Engineer: The target is an acyl-CoA thioesterase from Eubacteriales: MEVKTQKDSYTVMTELVLSSHVNGSGRLFGGQLMSWMDIAGAICAKRHANCEVVTASAHQLEFFNPALPNDIIIITAEIYNVGRTSMKVHVNVSVEEYGKDRNKTIKTCSAVFVYVAIDKDGIKHQVPKLRLEDGTVLGKSE

The starting nanobody is: DVQLVESGGGLVQPGGSLRLSCAASESISGIPYMAWYRQGPGEQRELVAVILIYDDTHYADSVKGRFTISRDNAKNMVYLLMSNLRPEDTAVYYCNRLGKGPWGQGTQVTVSS

Predicted starting complex, target first:
């Protein structure tokens, strides 16, 4: 049975907020942001499962700060829990301050996305277990 | 470093219940994993339960159905509710960030027949 770590699937996406991405208030559309977050999460899940995945749900959506035109956003996706065929991915979004300290970011949004691994016939497929830093292994065999 | 202080241990009869507490020196709301471990006499420290950032839980097979891990982010507390205790649950219990950071002194649980 295959076992993977969080680093095996950790995903970072970078996007530039364009004027076409904003709503009438001049802020990034929530729908566009959710789409980017889902893409990052799906990539993370695909890297863990090494097969196709489908989005099952999104939960724990929290907005902290807006994203504005010309902002550079950093989207991170990290698997934190697995079931037999399912993967829970924590997706975090922050804004990189242009022209400032390279480590300076402003937390924008976070959510949990749940993905289910499927084979080419659309049937649920078992995913690798997840080994955490202390050696704890998460996941179900059945 | 987040400092974790265990408490709530004691002497209890088989079949009894006990609630352990873990007080954190800083906010725990963003910590991805909080865990309880235990170490019996002459044994290695073993994982008992884990609570994840969004309150998913995992338990060692030996305690499933009897122990419940929980947390209260407002009080910076993690709890382990132990029910139907058995002599083999006798150990020093530790709270930790899944093996990260320093271990506390632990809290002794003794289940005597």
């Amino acid at each position: 049975m295959e076992v993977k770590t969080q680093k095996d699937s950790y995903t970072v996406m970078t996007e530039l907020v364009l004027s076409s991405h904003v709503n009438g208030s001049g802020r990034l559309f929530g729908g566009q942001l959710m789409s980017w977050m889902d893409i990052a999460g799906a990539i993370c899940a695909k890297r863990h499962a090494n097969c196709e995945v489908v989005t099952a749900s999104a939960h724990q959506l929290e907005f902290f700060n807006p994203a504005l035109p010309n902002d550079i956003i950093i989207i991170t996706a990290e698997i934190y829990n697995v079931g037999r065929t399912s993967m829970k991915v924590h997706v975090n979004v922050s804004v990189e301050e242009y022209g400032k300290d390279r480590n300076k970011t402003i937390k924008t949004c976070s959510a949990v996305f749940v993905y289910v691994a499927i084979d080419k016939d659309g049937i649920k497929h078992q995913v690798p277990k997840l080994r955490l830093e202390d050696g704890t292994v998460l996941g179900k065999s059945e | 470093d987040v400092q974790l202080v265990e408490s709530g241990g004691g002497l209890v009869q088989p079949g009894g219940s006990l609630r352990l507490s873990c007080a954190a020196s800083e906010s725990i709301s963003g910590i991805p994993y909080m865990a309880w471990y235990r170490q019996g006499p002459g044994e290695q420290r073993e994982l008992v339960a884990v609570i994840l950032i969004y309150d998913d839980t995992h338990y060692a097979d030996s305690v499933k159905g009897r122990f419940t891990i929980s947390r209260d982010n407002a009080k910076n507390m993690v709890y382990l509710l132990m029910s139907n205790l058995r002599p083999e649950d006798t150990a020093v219990y530790y709270c930790n960030r899944l093996g990260k950071g320093p271990w506390g002194q632990g809290t002794q649980v003794t289940v005597s027949s």

Analyst: Every structure and outcome here is a computed prediction, with no experiment to confirm it.

Engineer: What do the binder mutations L to P at position 52 and L to V at position 98 do?

Analyst: Computed binding goes down sharply. Originally, L52 in CDR2 rests on target Y80 and N81, and L98 in CDR3 on target L132 and D134. The candidate has no reliable pose, though proline may distort CDR2. The starting design remains the template, the best so far.

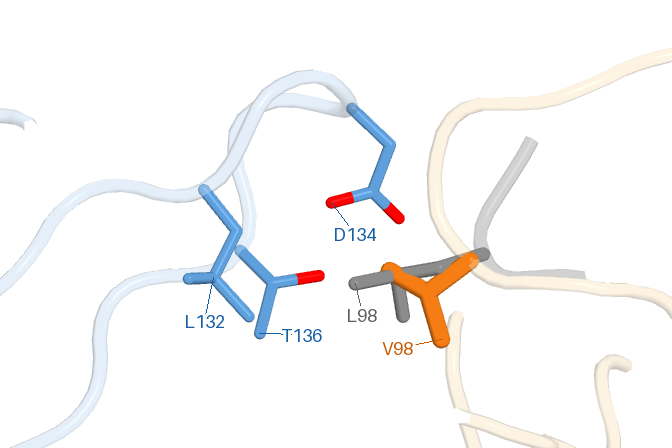
L to V at position 98 beside target L132, D134 and T136, with the old side chain gray, the new orange and the target blue. These views use one predicted model apiece and draw its polar contacts as dashes; only those that persist from model to model count as bonds in the text.

Engineer: What about Y to M at position 54 and D to E at position 56?

Analyst: Computed binding goes up greatly, making this the template. In CDR2, M54 trades tyrosine's contacts with target Q60, Y80 and H90 for H59, keeping V112. The longer E56 retains the salt bridge to target K88 and hydrogen bond to N81, and adds one to Y80. Binder Y33 and I53 gain contacts while Y37, L47 and K100 lose some, so the loop may sit better, though neither mutation is isolated.

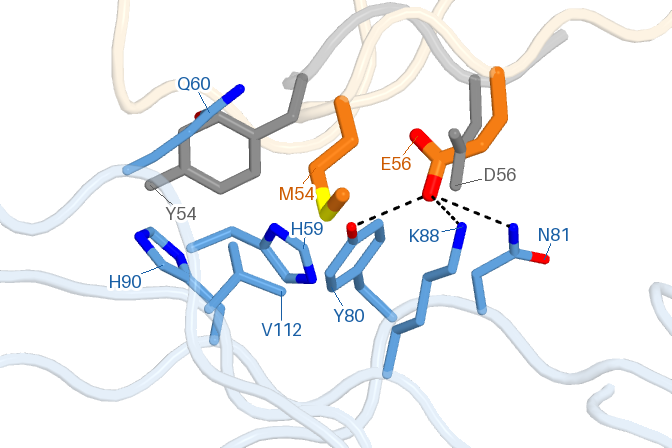
Y to M at position 54 and D to E at position 56, near target H59, Y80 and K88.

Engineer: And E to Y at position 56 with H to I at position 58?

Analyst: Computed binding goes far down, leaving placement uncertain. Binder H58 has no steady contact in the template, so losing the charge facing target K88 is the likelier cause.

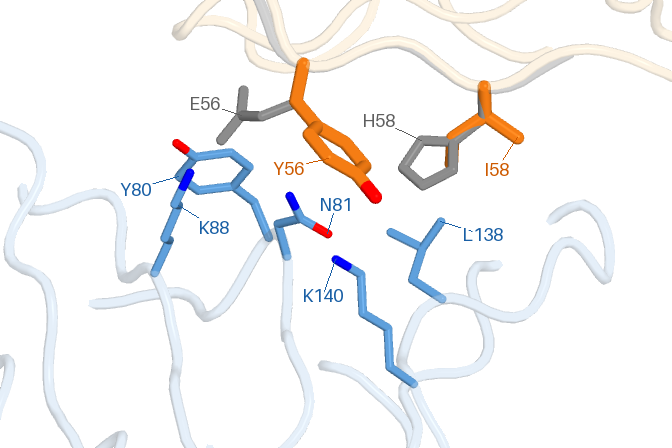
E to Y at position 56 and H to I at position 58, near target K88 and L138.

Engineer: E to V at position 56 and K to D at position 100?

Analyst: Computed binding drops steeply, with no dependable pose. K100 in CDR3 only grazes target E133, though aspartate might repel it, and valine cannot form the salt bridge.

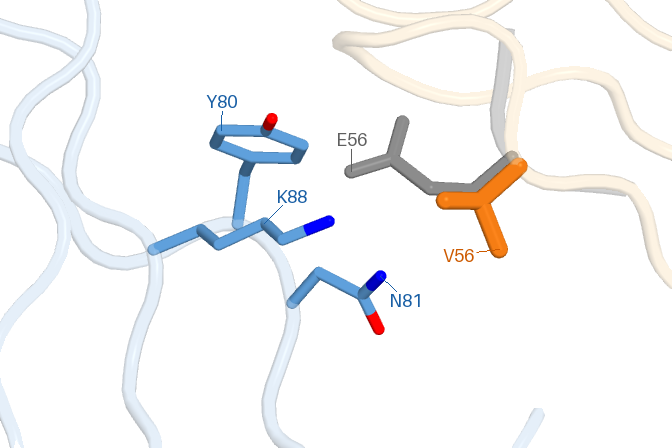
E to V at position 56, near target Y80, N81 and K88.

Engineer: How about Y to V at position 33 and E to D at position 56?

Analyst: Computed binding goes down heavily, and the new contacts are unclear. Y33 in CDR1 hydrogen-bonds to target Q6 and the Y80 backbone while lying against Y80 and L132. Valine lacks that reach and hydroxyl, whereas aspartate at least preserves position 56's charge.

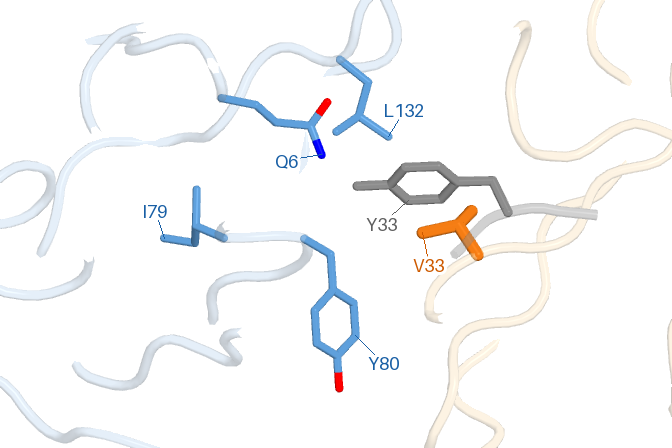
Y to V at position 33, near target Q6, Y80 and L132.

Engineer: P to I at position 32 with Y to L at position 33?

Analyst: Computed binding falls a long way, without a credible pose. Binder P32 only brushes target H90, so the larger cost is probably tyrosine's hydrogen bonds, which leucine cannot replace.

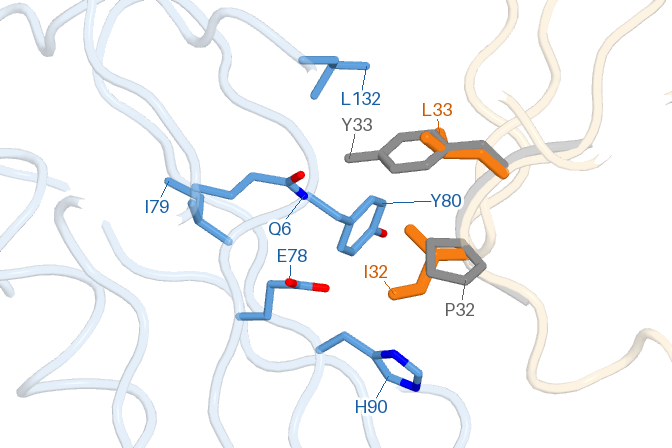
P to I at position 32 and Y to L at position 33, near target Q6, Y80 and H90.

Engineer: What follows from M to L at position 54 and E to D at position 56?

Analyst: Computed binding goes down. Binder L54 adds contacts with target Q60 and K88, and framework Y37 regains its hydrogen bond to target D134. The shorter D56 holds target N81 and K88 but loses Y80. That loss or leucine's branching may outweigh the gains.

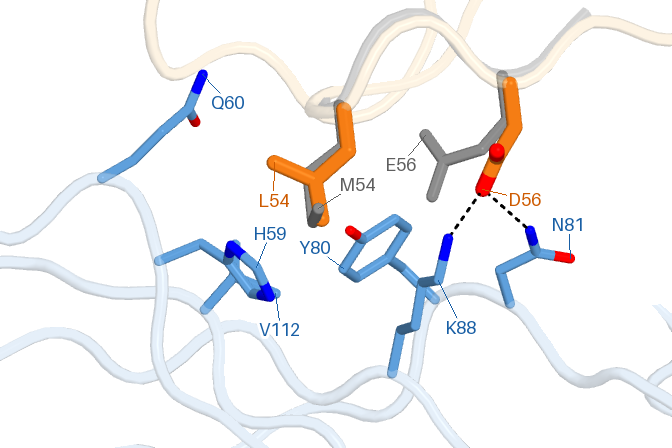
M to L at position 54 and E to D at position 56, near target Q60, Y80 and K88.

Engineer: L to V at position 52 and E to Q at position 56?

Analyst: Computed binding goes down sharply, and the binder cannot be reliably placed. Valine may fall short of target Y80 and N81, and neutral glutamine cannot form a salt bridge with K88.

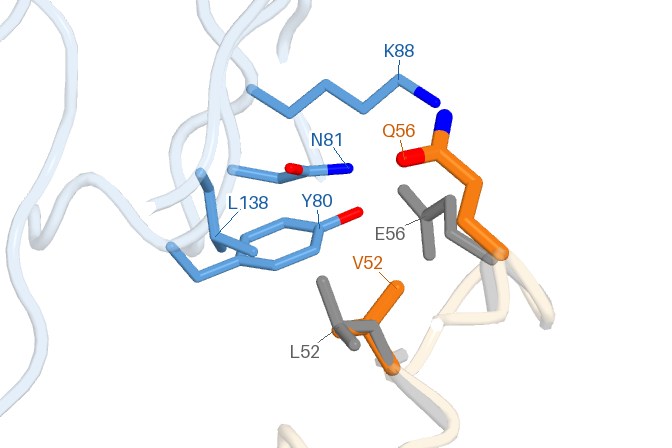
L to V at position 52 and E to Q at position 56, near target Y80, N81 and K88.

Engineer: And Y to M at position 33 with I to F at position 53?

Analyst: There is a large drop in computed binding, with no settled pose. Methionine lacks tyrosine's hydroxyl, and phenylalanine may crowd the spot where I53 meets target Y80, H90 and V112.

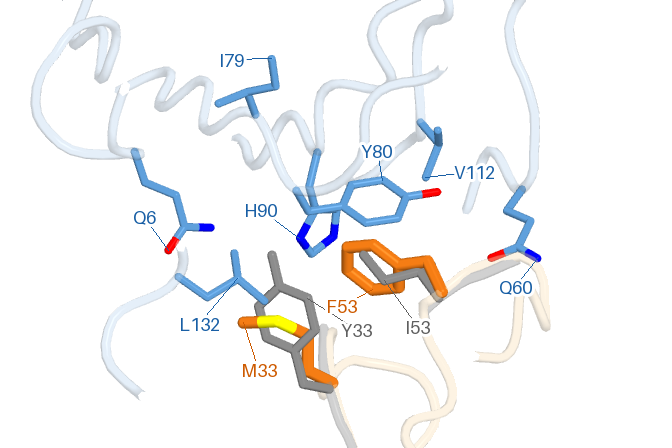
Y to M at position 33 and I to F at position 53, near target Q6, Y80 and H90.

Engineer: P to V at position 32 and I to L at position 53?

Analyst: Computed binding goes up, and this candidate becomes the template. Binder V32 now leans on target Y80, while L53 still touches target Y80, H90 and V112. Hydrogen bonds to target Q60 and N81 disappear, but framework Y37 and L47 recover target D134 and T136. A closer nonpolar fit may explain the gain.

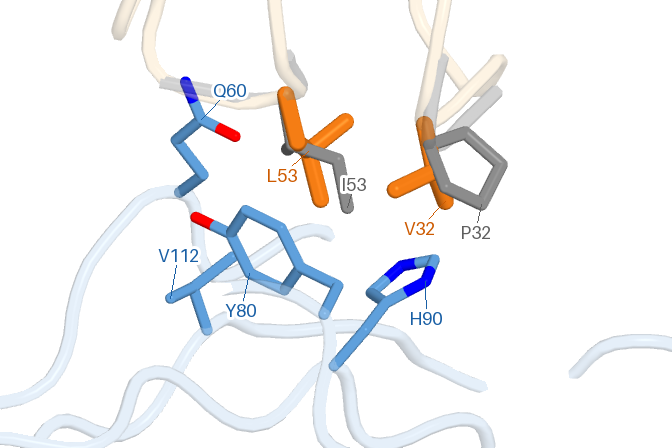
P to V at position 32 and I to L at position 53, near target Y80, H90 and V112.

Engineer: What about I to F at position 31 and M to G at position 54?

Analyst: Computed binding goes far down, with placement unresolved. I31 in CDR1 has no consistent contact, but glycine removes the side chain covering target H59 and V112 and may loosen CDR2.

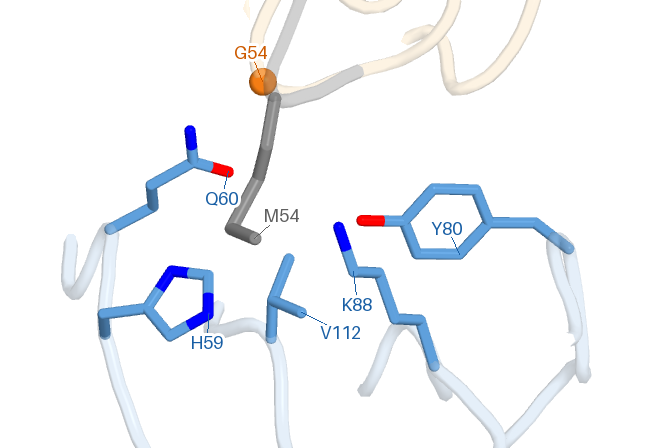
M to G at position 54, near target H59 and V112.

Engineer: L to F at position 52 with M to T at position 54?

Analyst: Computed binding falls steeply, and no trustworthy pose emerges. Phenylalanine may be too bulky beside target Y80 and N81, and threonine too short for H59 and V112.

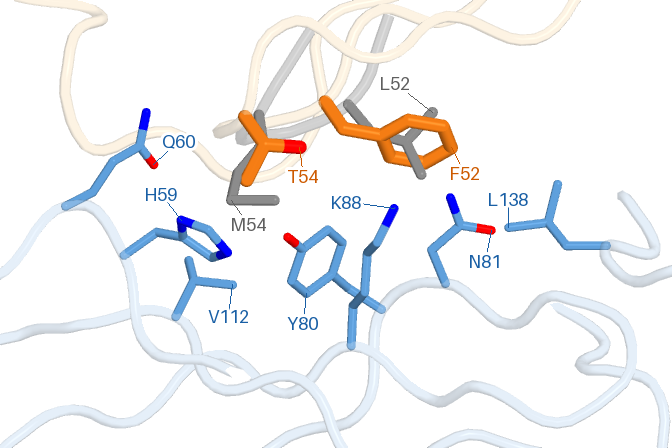
L to F at position 52 and M to T at position 54, near target H59, Y80 and V112.

Engineer: How about Y to F at position 33 and L to G at position 52?

Analyst: Computed binding goes down greatly, leaving the pose uncertain. Phenylalanine keeps the ring without its hydroxyl, and glycine removes packing against target Y80 and N81. Either could be responsible.

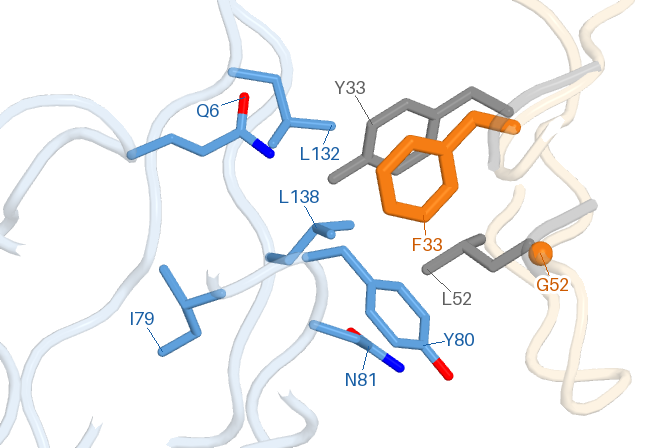
Y to F at position 33 and L to G at position 52, near target Q6, Y80 and N81.

Engineer: M to L at position 54 and E to H at position 56?

Analyst: Computed binding drops heavily, without a reliable placement. Leucine stays nonpolar, but mostly neutral histidine probably forfeits the salt bridge to target K88.

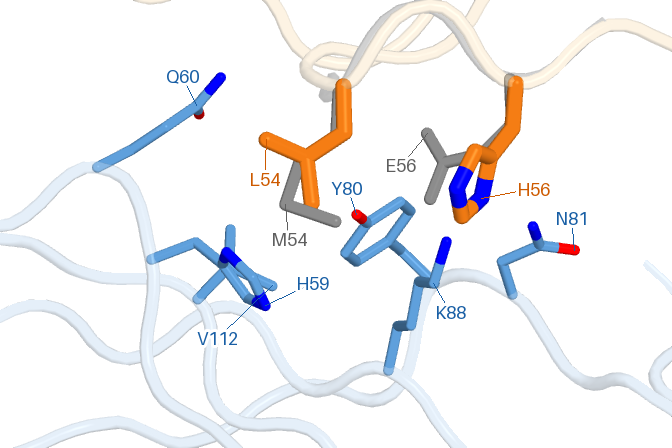
M to L at position 54 and E to H at position 56, near target H59, K88 and V112.

Engineer: And L to M at position 52 with E to D at position 56?

Analyst: Computed binding goes up, giving a new template. Binder M52 keeps target Y80 and N81 and extends to L138. Binder D56 retains the salt bridge and switches its hydrogen bond from target Y80 to N81. Aspartate also appears in losing candidates, so methionine's reach may help, but their effects cannot be separated.

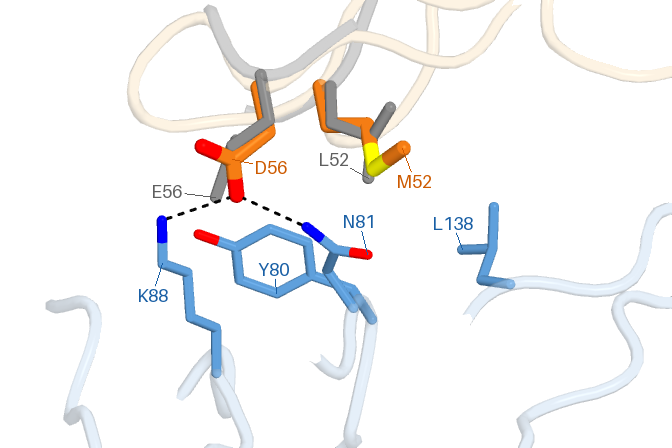
L to M at position 52 and E to D at position 56, near target N81, K88 and L138.

Engineer: Y to H at position 33 and L to N at position 53?

Analyst: Computed binding goes down sharply. The binder shifts, neither new residue holds a contact, and its M54 and L98 lose target V112 and D134, respectively. These more polar replacements probably undo the packing around target Y80.

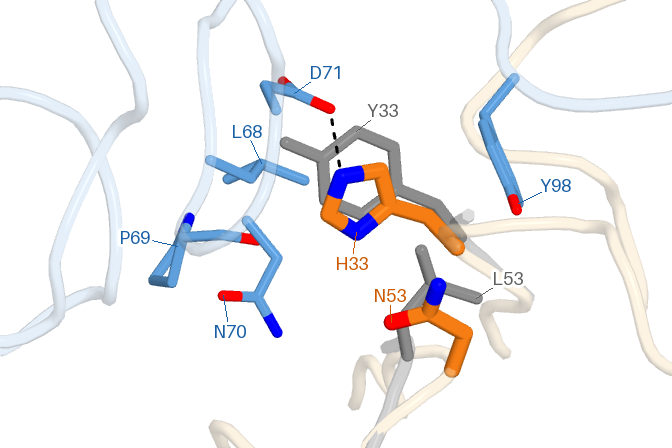
Y to H at position 33 and L to N at position 53, with target L68, N70 and Y98.

Engineer: What about Y to N at position 33 and L to V at position 53?

Analyst: Computed binding goes far down, with no convincing pose. Asparagine probably cannot span target Q6 and Y80, and valine offers less surface to H90 and V112.

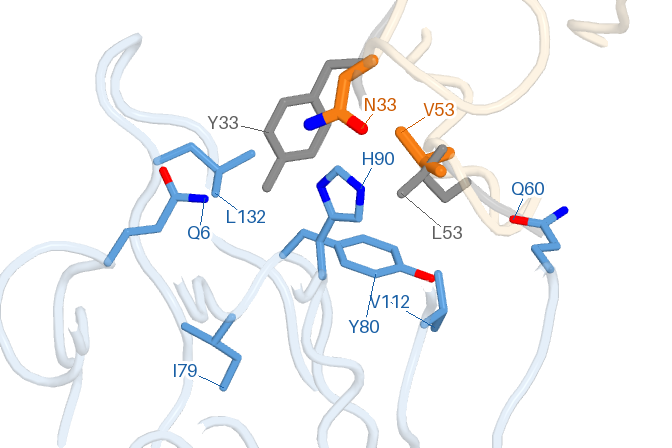
Y to N at position 33 and L to V at position 53, near target Q6, Y80 and V112.

Engineer: Which design comes out best?

Analyst: The one carrying V32, M52, L53 and M54, with D56 restored, has computed binding far above the start and a confidently predicted interface: DVQLVESGGGLVQPGGSLRLSCAASESISGIVYMAWYRQGPGEQRELVAVIMLMDDTHYADSVKGRFTISRDNAKNMVYLLMSNLRPEDTAVYYCNRLGKGPWGQGTQVTVSS

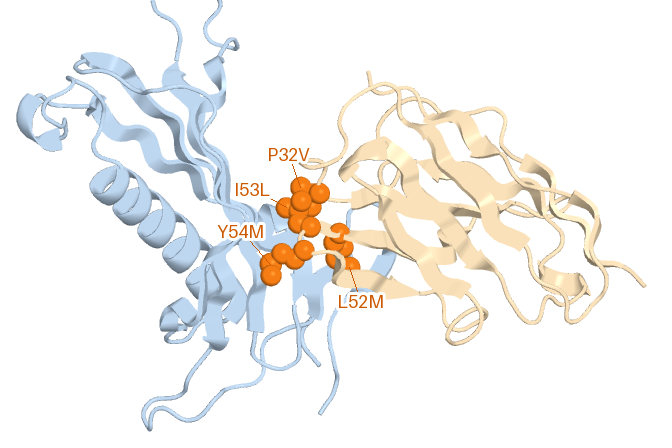
The final complex, with the target pale blue, the binder pale orange and side chains differing from the start as orange spheres.

Engineer: What does this target want from a binder?

Analyst: The predictions favor aliphatic side chains against the target's strands: valine at 32 and leucine at 53 around Y80 and H90, methionine at 52 reaching L138, and methionine at 54 covering H59, K88 and V112. They also favor tyrosine at 33, bonding to target Q6 and the Y80 backbone, and either acidic residue at 56, facing target K88. Binder Y37, L47, H58 and L98 add support along target L132 to L138.

Because the mutations come in pairs, individual preferences are inferences. Still, the predictions argue against replacing binder Y33, removing the charge at 56, or putting very short side chains, proline or phenylalanine into the stretch from 52 to 54.